The target was a peptidyl-prolyl cis-trans isomerase.

Target sequence: MTKAIINTDSSTIELELFDNDAPGTVANFVKLAESGFYDGLTFHRVIDGFMAQGGCPNTREGATGMPGTGGPGYTIPCEINNRKHMAGTLSMAHAGKNTGGSQFFICHGPQPHLDGVHTVFGQASDIDKVLEIKGGTLINKVTIQK

Starting binder sequence: SLSMAERLYLKLLKKFREASLEEFEVFIYKEFARVSMQATEEEYKEAKKVYDEFMRRLAAAMQ

In silico complex, binder last:
């Protein structure tokens, strides 16, 4: 079972990654994490009762693009599966089908309107750690445990 | 100019009048998925109120 550890200024989030349900999405996230892509980015969009979103390279100190508009220079296909958006669900952000890249979000609770629209690719073990994340929280390091 | 929530309201009202209940259910989820991923926190709160109202109307109509 592949795990991710997101160490932030607010909390440390432990995630199970769903290699079988979303293999390409998990592989992309792991590649970006292991290369240090997420280190120094922020959770730039946090909406209480909805989700915490991060992983945009435009949130790095010194970046010139608008937060939320960036990605890793490529897109990945959606891998829609039968997992539901619930508390602590890790899912892929996008601006339409097959436009995901690096940005992800973690749900605060059930978001049924997102089911079948975004690729669910993981689950946080402790929702309270997710709820401690506020807008602007710094991602110090994302570690992968295989 | 109309807010994100006002635009959502008008779009849902039109669809609610025109579509079957099954078609509307698919439509409202799809529209709120799009809106929720674009909205600021304040826009989300207001759009959520509209979404919740139409989900109540849908539930009532399906009884």
């Amino acid at each position: 079972m592949t795990k991710a550890i997101i160490n932030t200024d607010s909390s440390t989030i432990e995630l199970e990654l769903f290699d079988n349900d979303a293999p390409g999405t998990v592989a992309n996230f792991v590649k970006l994490a292991e290369s240090g892509f997420y280190d120094g980015l922020t959770f730039h969009r946090v909406i209480d009762g909805f989700m915490a979103q991060g992983g945009c390279p435009n949130t790095r100190e010194g970046a010139t693009g608008m937060p939320g508009t960036g990605g890793p220079g490529y897109t990945i296909p959606c891998e829609i599966n039968n997992r539901k958006h619930m508390a602590g669900t890790l899912s892929m952000a996008h601006a339409g089908k097959n436009t995901g890249g690096s940005q992800f979000f973690i749900c605060h609770g059930p978001q049924p309107h997102l089911d079948g629209v975004h690729t669910v690719f993981g689950q946080a073990s402790d929702i309270d750690k997710v709820l401690e994340i506020k807008g602007g929280t710094l991602i110090n390091k994302v570690t992968i445990q295989k | 100019s109309l807010s994100m929530a006002e635009r959502l309201y008008l779009k849902l009202l039109k669809k609610f009048r025109e579509a079957s209940l099954e078609e509307f259910e698919v439509f409202i989820y799809k529209e709120f998925a799009r809106v929720s991923m674009q909205a600021t926190e304040e826009e989300y709160k207001e759009a959520k109120k509209v979404y919740d109202e139409f989900m109540r109307r849908l539930a009532a109509a399906m009884q």

All structures and binding effects here are computed, not measured, and may be mistaken.

## Candidate 1: Phe32 and Met37

Replacing the binder's Phe32 with His and Met37 with Trp was expected to hurt binding severely. In the starting design, both sat on helix 2, Phe32 against the target's His113 and Met37 against its Phe50, Phe105 and His118. The candidate could not be placed reliably on the target, and neither replacement could be blamed individually.

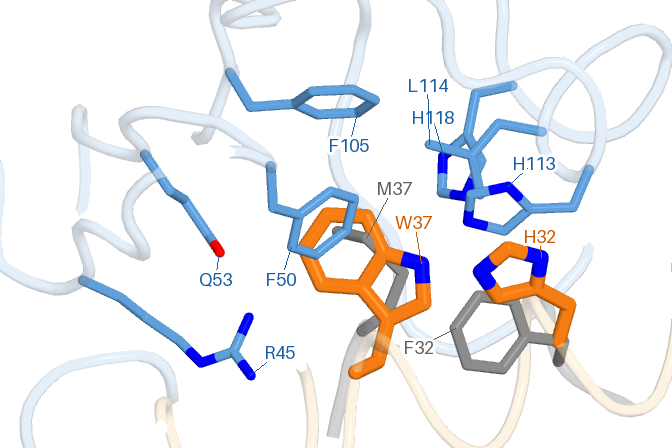
Phe32 to His and Met37 to Trp near the target's Phe50, Phe105, His113 and His118, with old side chains gray, new ones orange and target residues blue. Only one of the repeated predictions is pictured each time, with dashes for its possible hydrogen bonds; the text goes by what most predictions agree on, which may be fewer bonds.

## Candidate 2: Tyr29 and Ala39

Tyr29 to Leu, in binder helix 2, with Ala39 to Tyr, in the following loop, also came with a large expected loss. Leucine still met the target's His113, and the backbone at position 39 still hydrogen-bonded to the target's Arg45. The contacts thus left the loss unexplained.

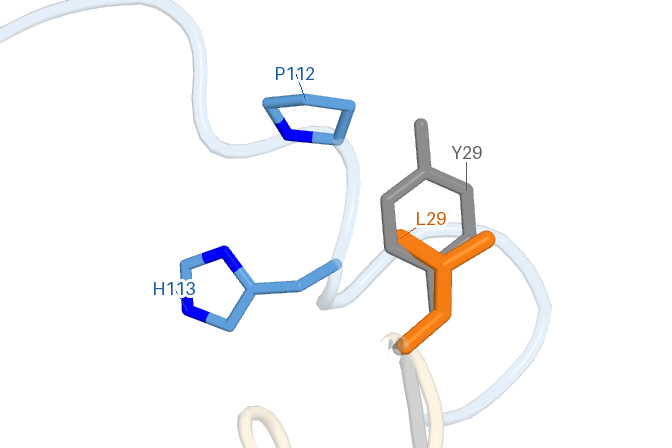
Tyr29 to Leu beside the target's Pro112 and His113.

## Candidate 3: Gln38

Changing Gln38 to Lys in binder helix 2 was expected to hurt. Both side chains only grazed the target's Arg45, but lysine brought a positive charge near that arginine, so repulsion was a possible cause.

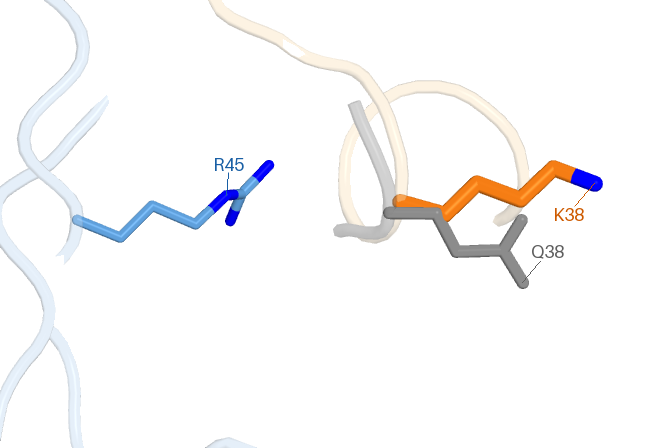
Gln38 to Lys near the target's Arg45.

## Candidate 4: Tyr44

Tyr44 to Phe, in binder helix 3, was expected to hurt as well. Either ring lay against the target's Ile47 and Phe50. The missing hydroxyl apparently mattered, although the contacts did not reveal why.

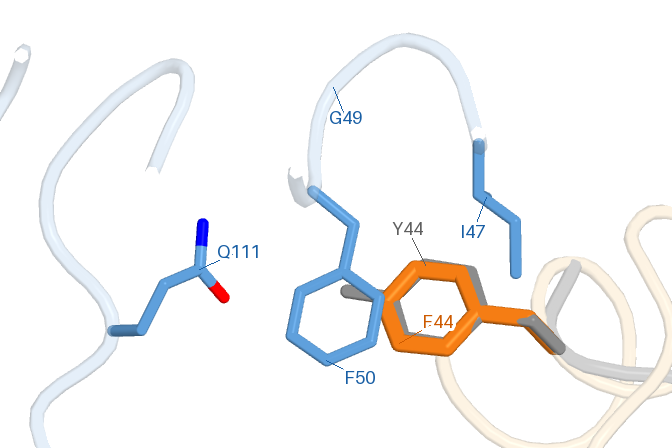
Tyr44 to Phe by the target's Ile47 and Phe50.

## Candidate 5: Tyr44

With the binder's Tyr44 changed to Lys, the expected harm was much greater. No dependable binding arrangement emerged. A flexible, charged side chain was probably a poor substitute for a ring covering the target's nonpolar Ile47 and Phe50.

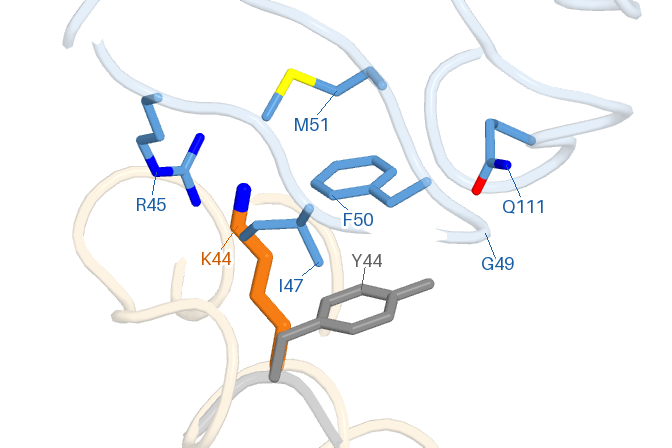
Tyr44 to Lys, laid onto the earlier design's pose, near the target's Ile47 and Phe50.

## Candidate 6: Glu25 and Ile28

Together, Glu25 to Lys and Ile28 to Leu in binder helix 2 were expected to help. Neither position touched the target consistently, before or after, but the binder's nearby Tyr29 gained contact with the target's Pro112. The pair may have subtly adjusted how the helix sat. Both replacements entered the working design.

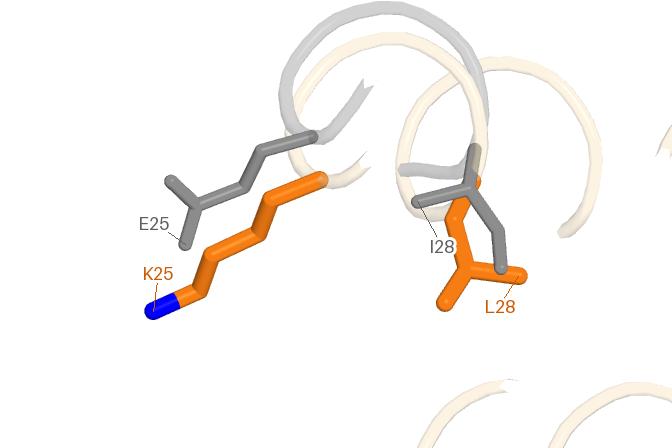
Glu25 to Lys and Ile28 to Leu, with no target residue close enough to draw.

## Candidate 7: Phe32 and Ser36

Combining Phe32 to Met with Ser36 to Ala in the binder was expected to hurt greatly. Methionine still reached the target's His113. Alanine kept serine's backbone hydrogen bond to the target's Arg45 and its contact with Phe50 but, lacking a hydroxyl, lost the hydrogen bond to His113. That loss may have contributed, though the pairing obscured its share.

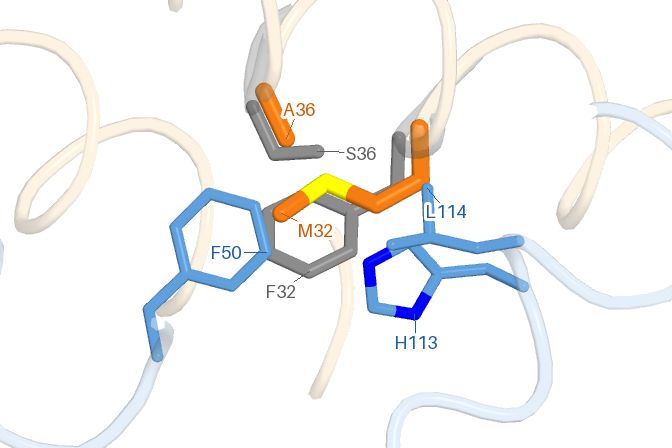
Phe32 to Met and Ser36 to Ala near the target's Phe50 and His113.

## Candidate 8: Phe32

On its own, the binder's Phe32 to His carried a heavy expected penalty. Contact with the target's His113 persisted, suggesting that a smaller, more polar ring made a poorer partner there. This replacement might have sufficed to undermine candidate 1.

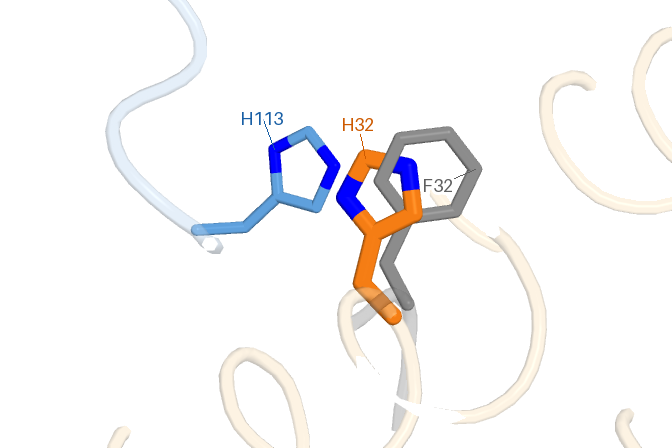
Phe32 to His against the target's His113.

## Candidate 9: Lys45

Replacing Lys45 with Tyr in binder helix 3 was expected to help. Lysine had made no lasting contact, whereas tyrosine rested against the target's Ile47 and hydrogen-bonded to the backbone of its Asp48. A ring with a polar tip seemed well suited to a nonpolar side chain beside an accessible loop backbone. Tyr45 joined the working design.

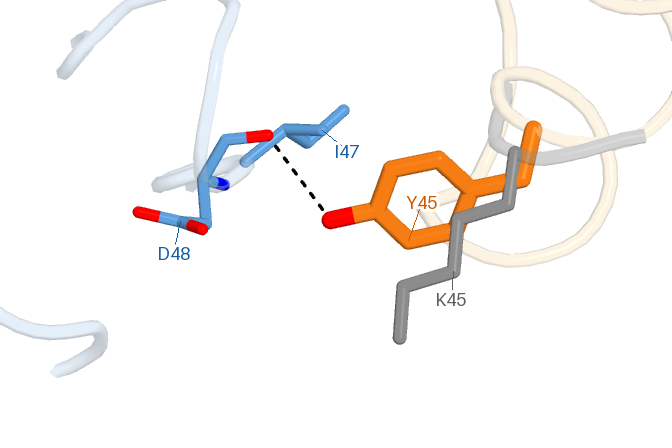
Lys45 to Tyr at the target's Ile47 and Asp48.

## Candidate 10: Ala33

Ala33 to Tyr, in binder helix 2, was expected to hurt badly. Alanine had fitted against the target's His113 and Val117; tyrosine also reached Leu114 and His118, hydrogen-bonding to the latter. However, the binder's Ser36 and Met37 both lost the target's Phe50, and Ser36 lost its hydrogen bond to His113. The bulky ring probably displaced the helix, costing more than it added.

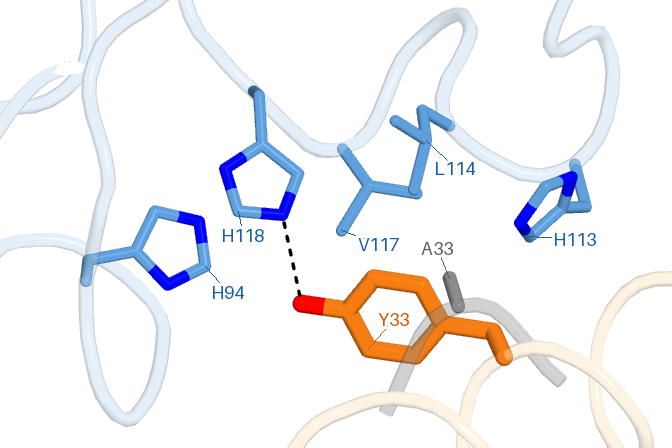
Ala33 to Tyr among the target's His113, Leu114, Val117 and His118.

## Candidate 11: Glu41 and Tyr44

A steep loss was expected from Glu41 to Met with Tyr44 to Glu in binder helix 3. Both original residues had leaned on the target's Ile47, and the candidate had no trustworthy placement. Another charge in place of the Tyr44 ring was a plausible cause, but the replacements were not separated.

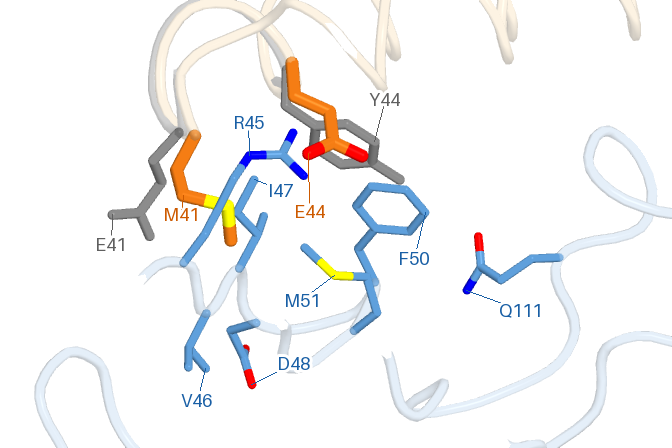
Glu41 to Met and Tyr44 to Glu, laid onto the earlier design's pose, near the target's Ile47 and Phe50.

## Candidate 12: Glu41

Shortening the binder's Glu41 to Ala was expected to make little difference. Alanine still touched the target's Ile47, suggesting that the contact needed neither length nor charge. The working design kept Glu41.

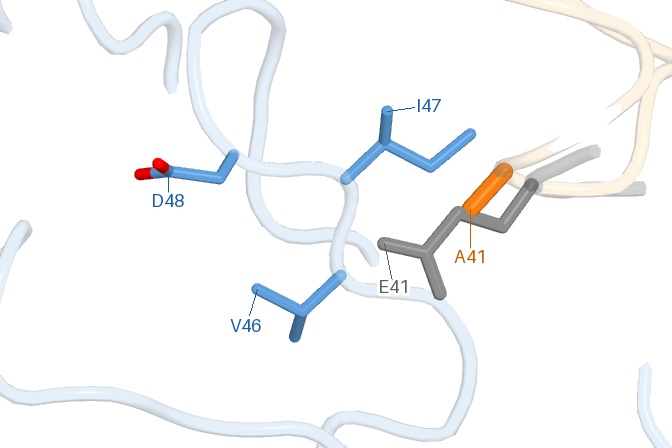
Glu41 to Ala beside the target's Ile47.

## Candidate 13: Met37

The binder's Met37 to Thr was expected to hurt. In the working design, methionine reached the target's Phe50, Phe105, Leu114 and His118. Threonine gave these up and made only a backbone hydrogen bond to the target's Arg45. Its short, branched side chain presumably could not fill that largely hydrophobic pocket.

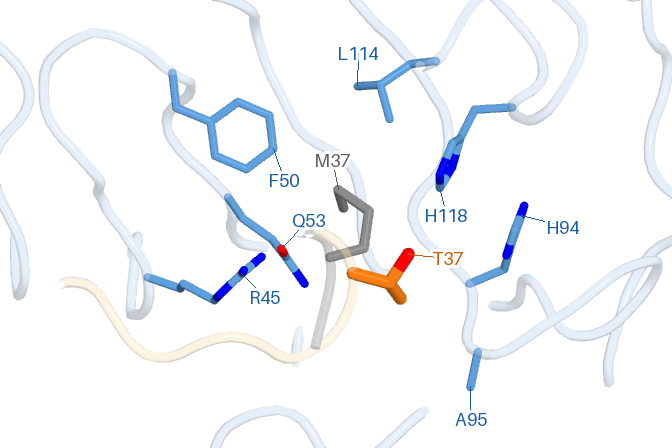
Met37 to Thr near the target's Arg45, Phe50, Leu114 and His118.

## Candidate 14: Ser36 and Tyr44

Changing both Ser36 and Tyr44 of the binder to Arg was expected to hurt severely. The original residues had shared the target's Phe50, and the model now found no convincing complex. Long, positive side chains may have clashed with that surface or repelled the target's nearby Arg45, though their separate effects were unknown.

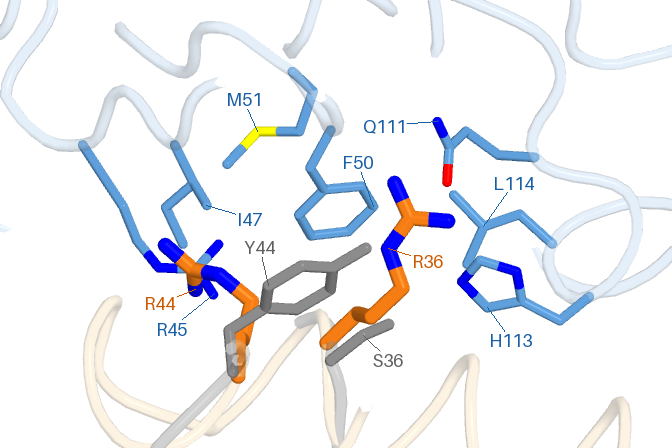
Ser36 to Arg and Tyr44 to Arg, laid onto the earlier design's pose, near the target's Arg45, Ile47, Phe50 and His113.

## Candidate 15: Tyr51

Tyr51 to Val, in binder helix 3, was expected to help. Tyrosine had only brushed the target's His113, and valine made no regular contact, so no new interaction explained the gain. Removing bulk may have let neighboring residues settle. Val51 was carried into the working design.

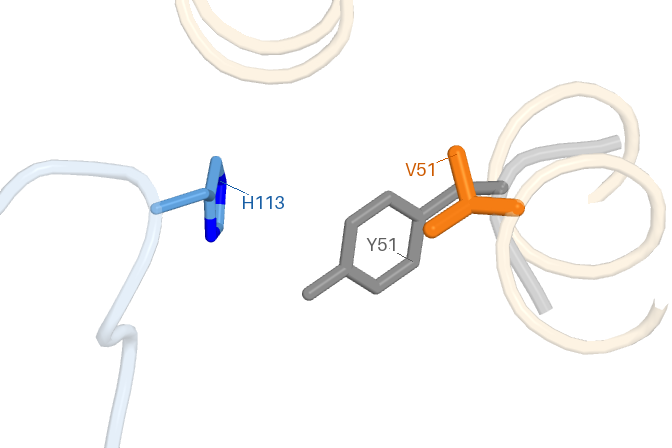
Tyr51 to Val near the target's His113.

## Candidate 16: Phe32

Made alone, the binder's Phe32 to Met was expected to hurt greatly, although contact with the target's His113 remained. Since histidine had also fared poorly, the position seemed to need a ring that was both broad and nonpolar. Candidate 7's loss therefore could not be pinned on Ser36 to Ala.

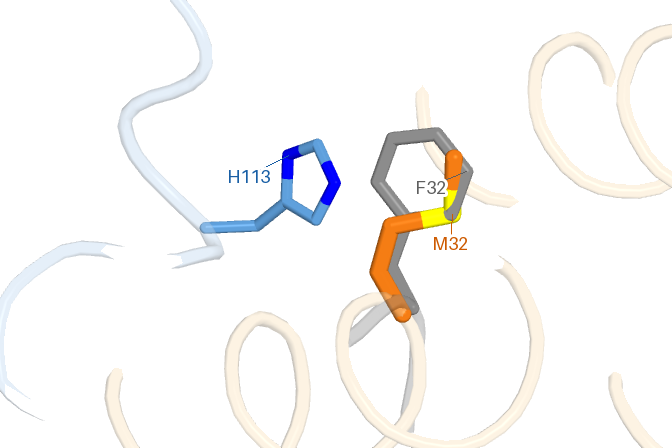
Phe32 to Met against the target's His113.

## Candidate 17: Gln38

With the binder's Gln38 changed to Trp, expected binding stayed about level. Tryptophan exchanged a faint touch on the target's Arg45 for contact with Ala95. Meanwhile, the binder's Met37 left the target's Phe50, Phe105 and His118 for His94 and Ala95. Gains and losses may have canceled, and the working design retained Gln38.

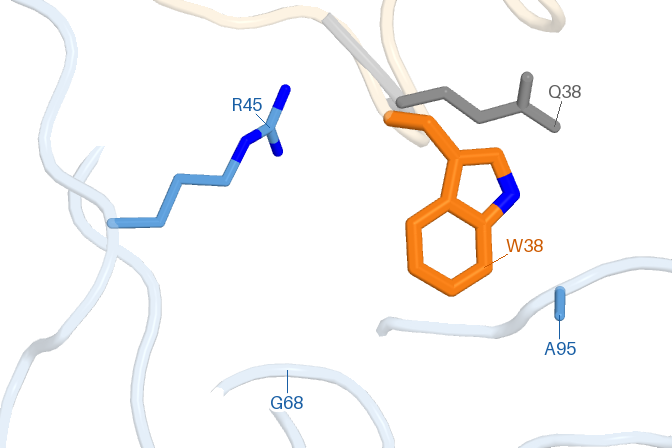
Gln38 to Trp near the target's Arg45 and Ala95.

## Candidate 18: Lys11

Lys11 to Glu, in binder helix 1, was expected neither to help nor to hurt appreciably. Neither residue engaged the target, which probably made the charge reversal harmless. It was not kept.

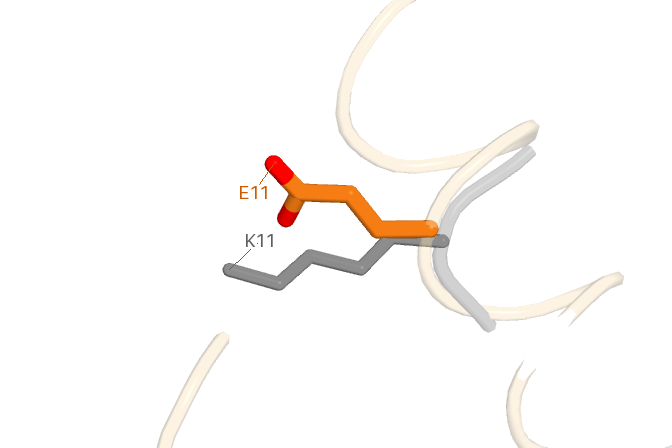
Lys11 to Glu, with no target residue close enough to draw.

## The final design

Candidate 15 was the best overall, carrying Glu25 to Lys, Ile28 to Leu, Lys45 to Tyr and Tyr51 to Val. It had a confidently modelled interface and was predicted to bind far better than the starting design.

Final binder sequence: SLSMAERLYLKLLKKFREASLEEFKVFLYKEFARVSMQATEEEYYEAKKVVDEFMRRLAAAMQ

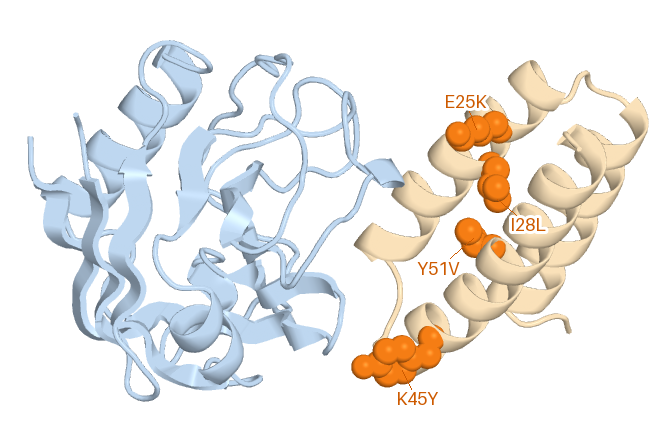
The final complex, with the target pale blue, the binder pale orange and side chains that differ from the start as orange spheres.

The predictions favored a binder whose helix 2 lay against the target's His113, with Phe at position 32 and a small Ala at 33. The binder's Tyr29 and hydrogen-bonding Ser36 shared that histidine, though neither was tested alone. Position 37 favored the long, nonpolar Met, reaching the target's Phe50, Phe105, Leu114 and His118, while the binder's backbone at 36 and 39 held the target's Arg45.

On helix 3, the predictions favored Tyr at 44, over the target's Ile47 and Phe50, and Tyr at 45, bridging its Ile47 and Asp48 backbone. Position 41 tolerated Ala. Outside the main contacts, Val51 and the pair Lys25 and Leu28 were preferred.

The predictions argued against His or Met at binder position 32, bulk at 33, a short side chain at 37, Lys at 38, and Phe or a charged residue at 44. Added contacts were favored when the existing ones survived alongside them.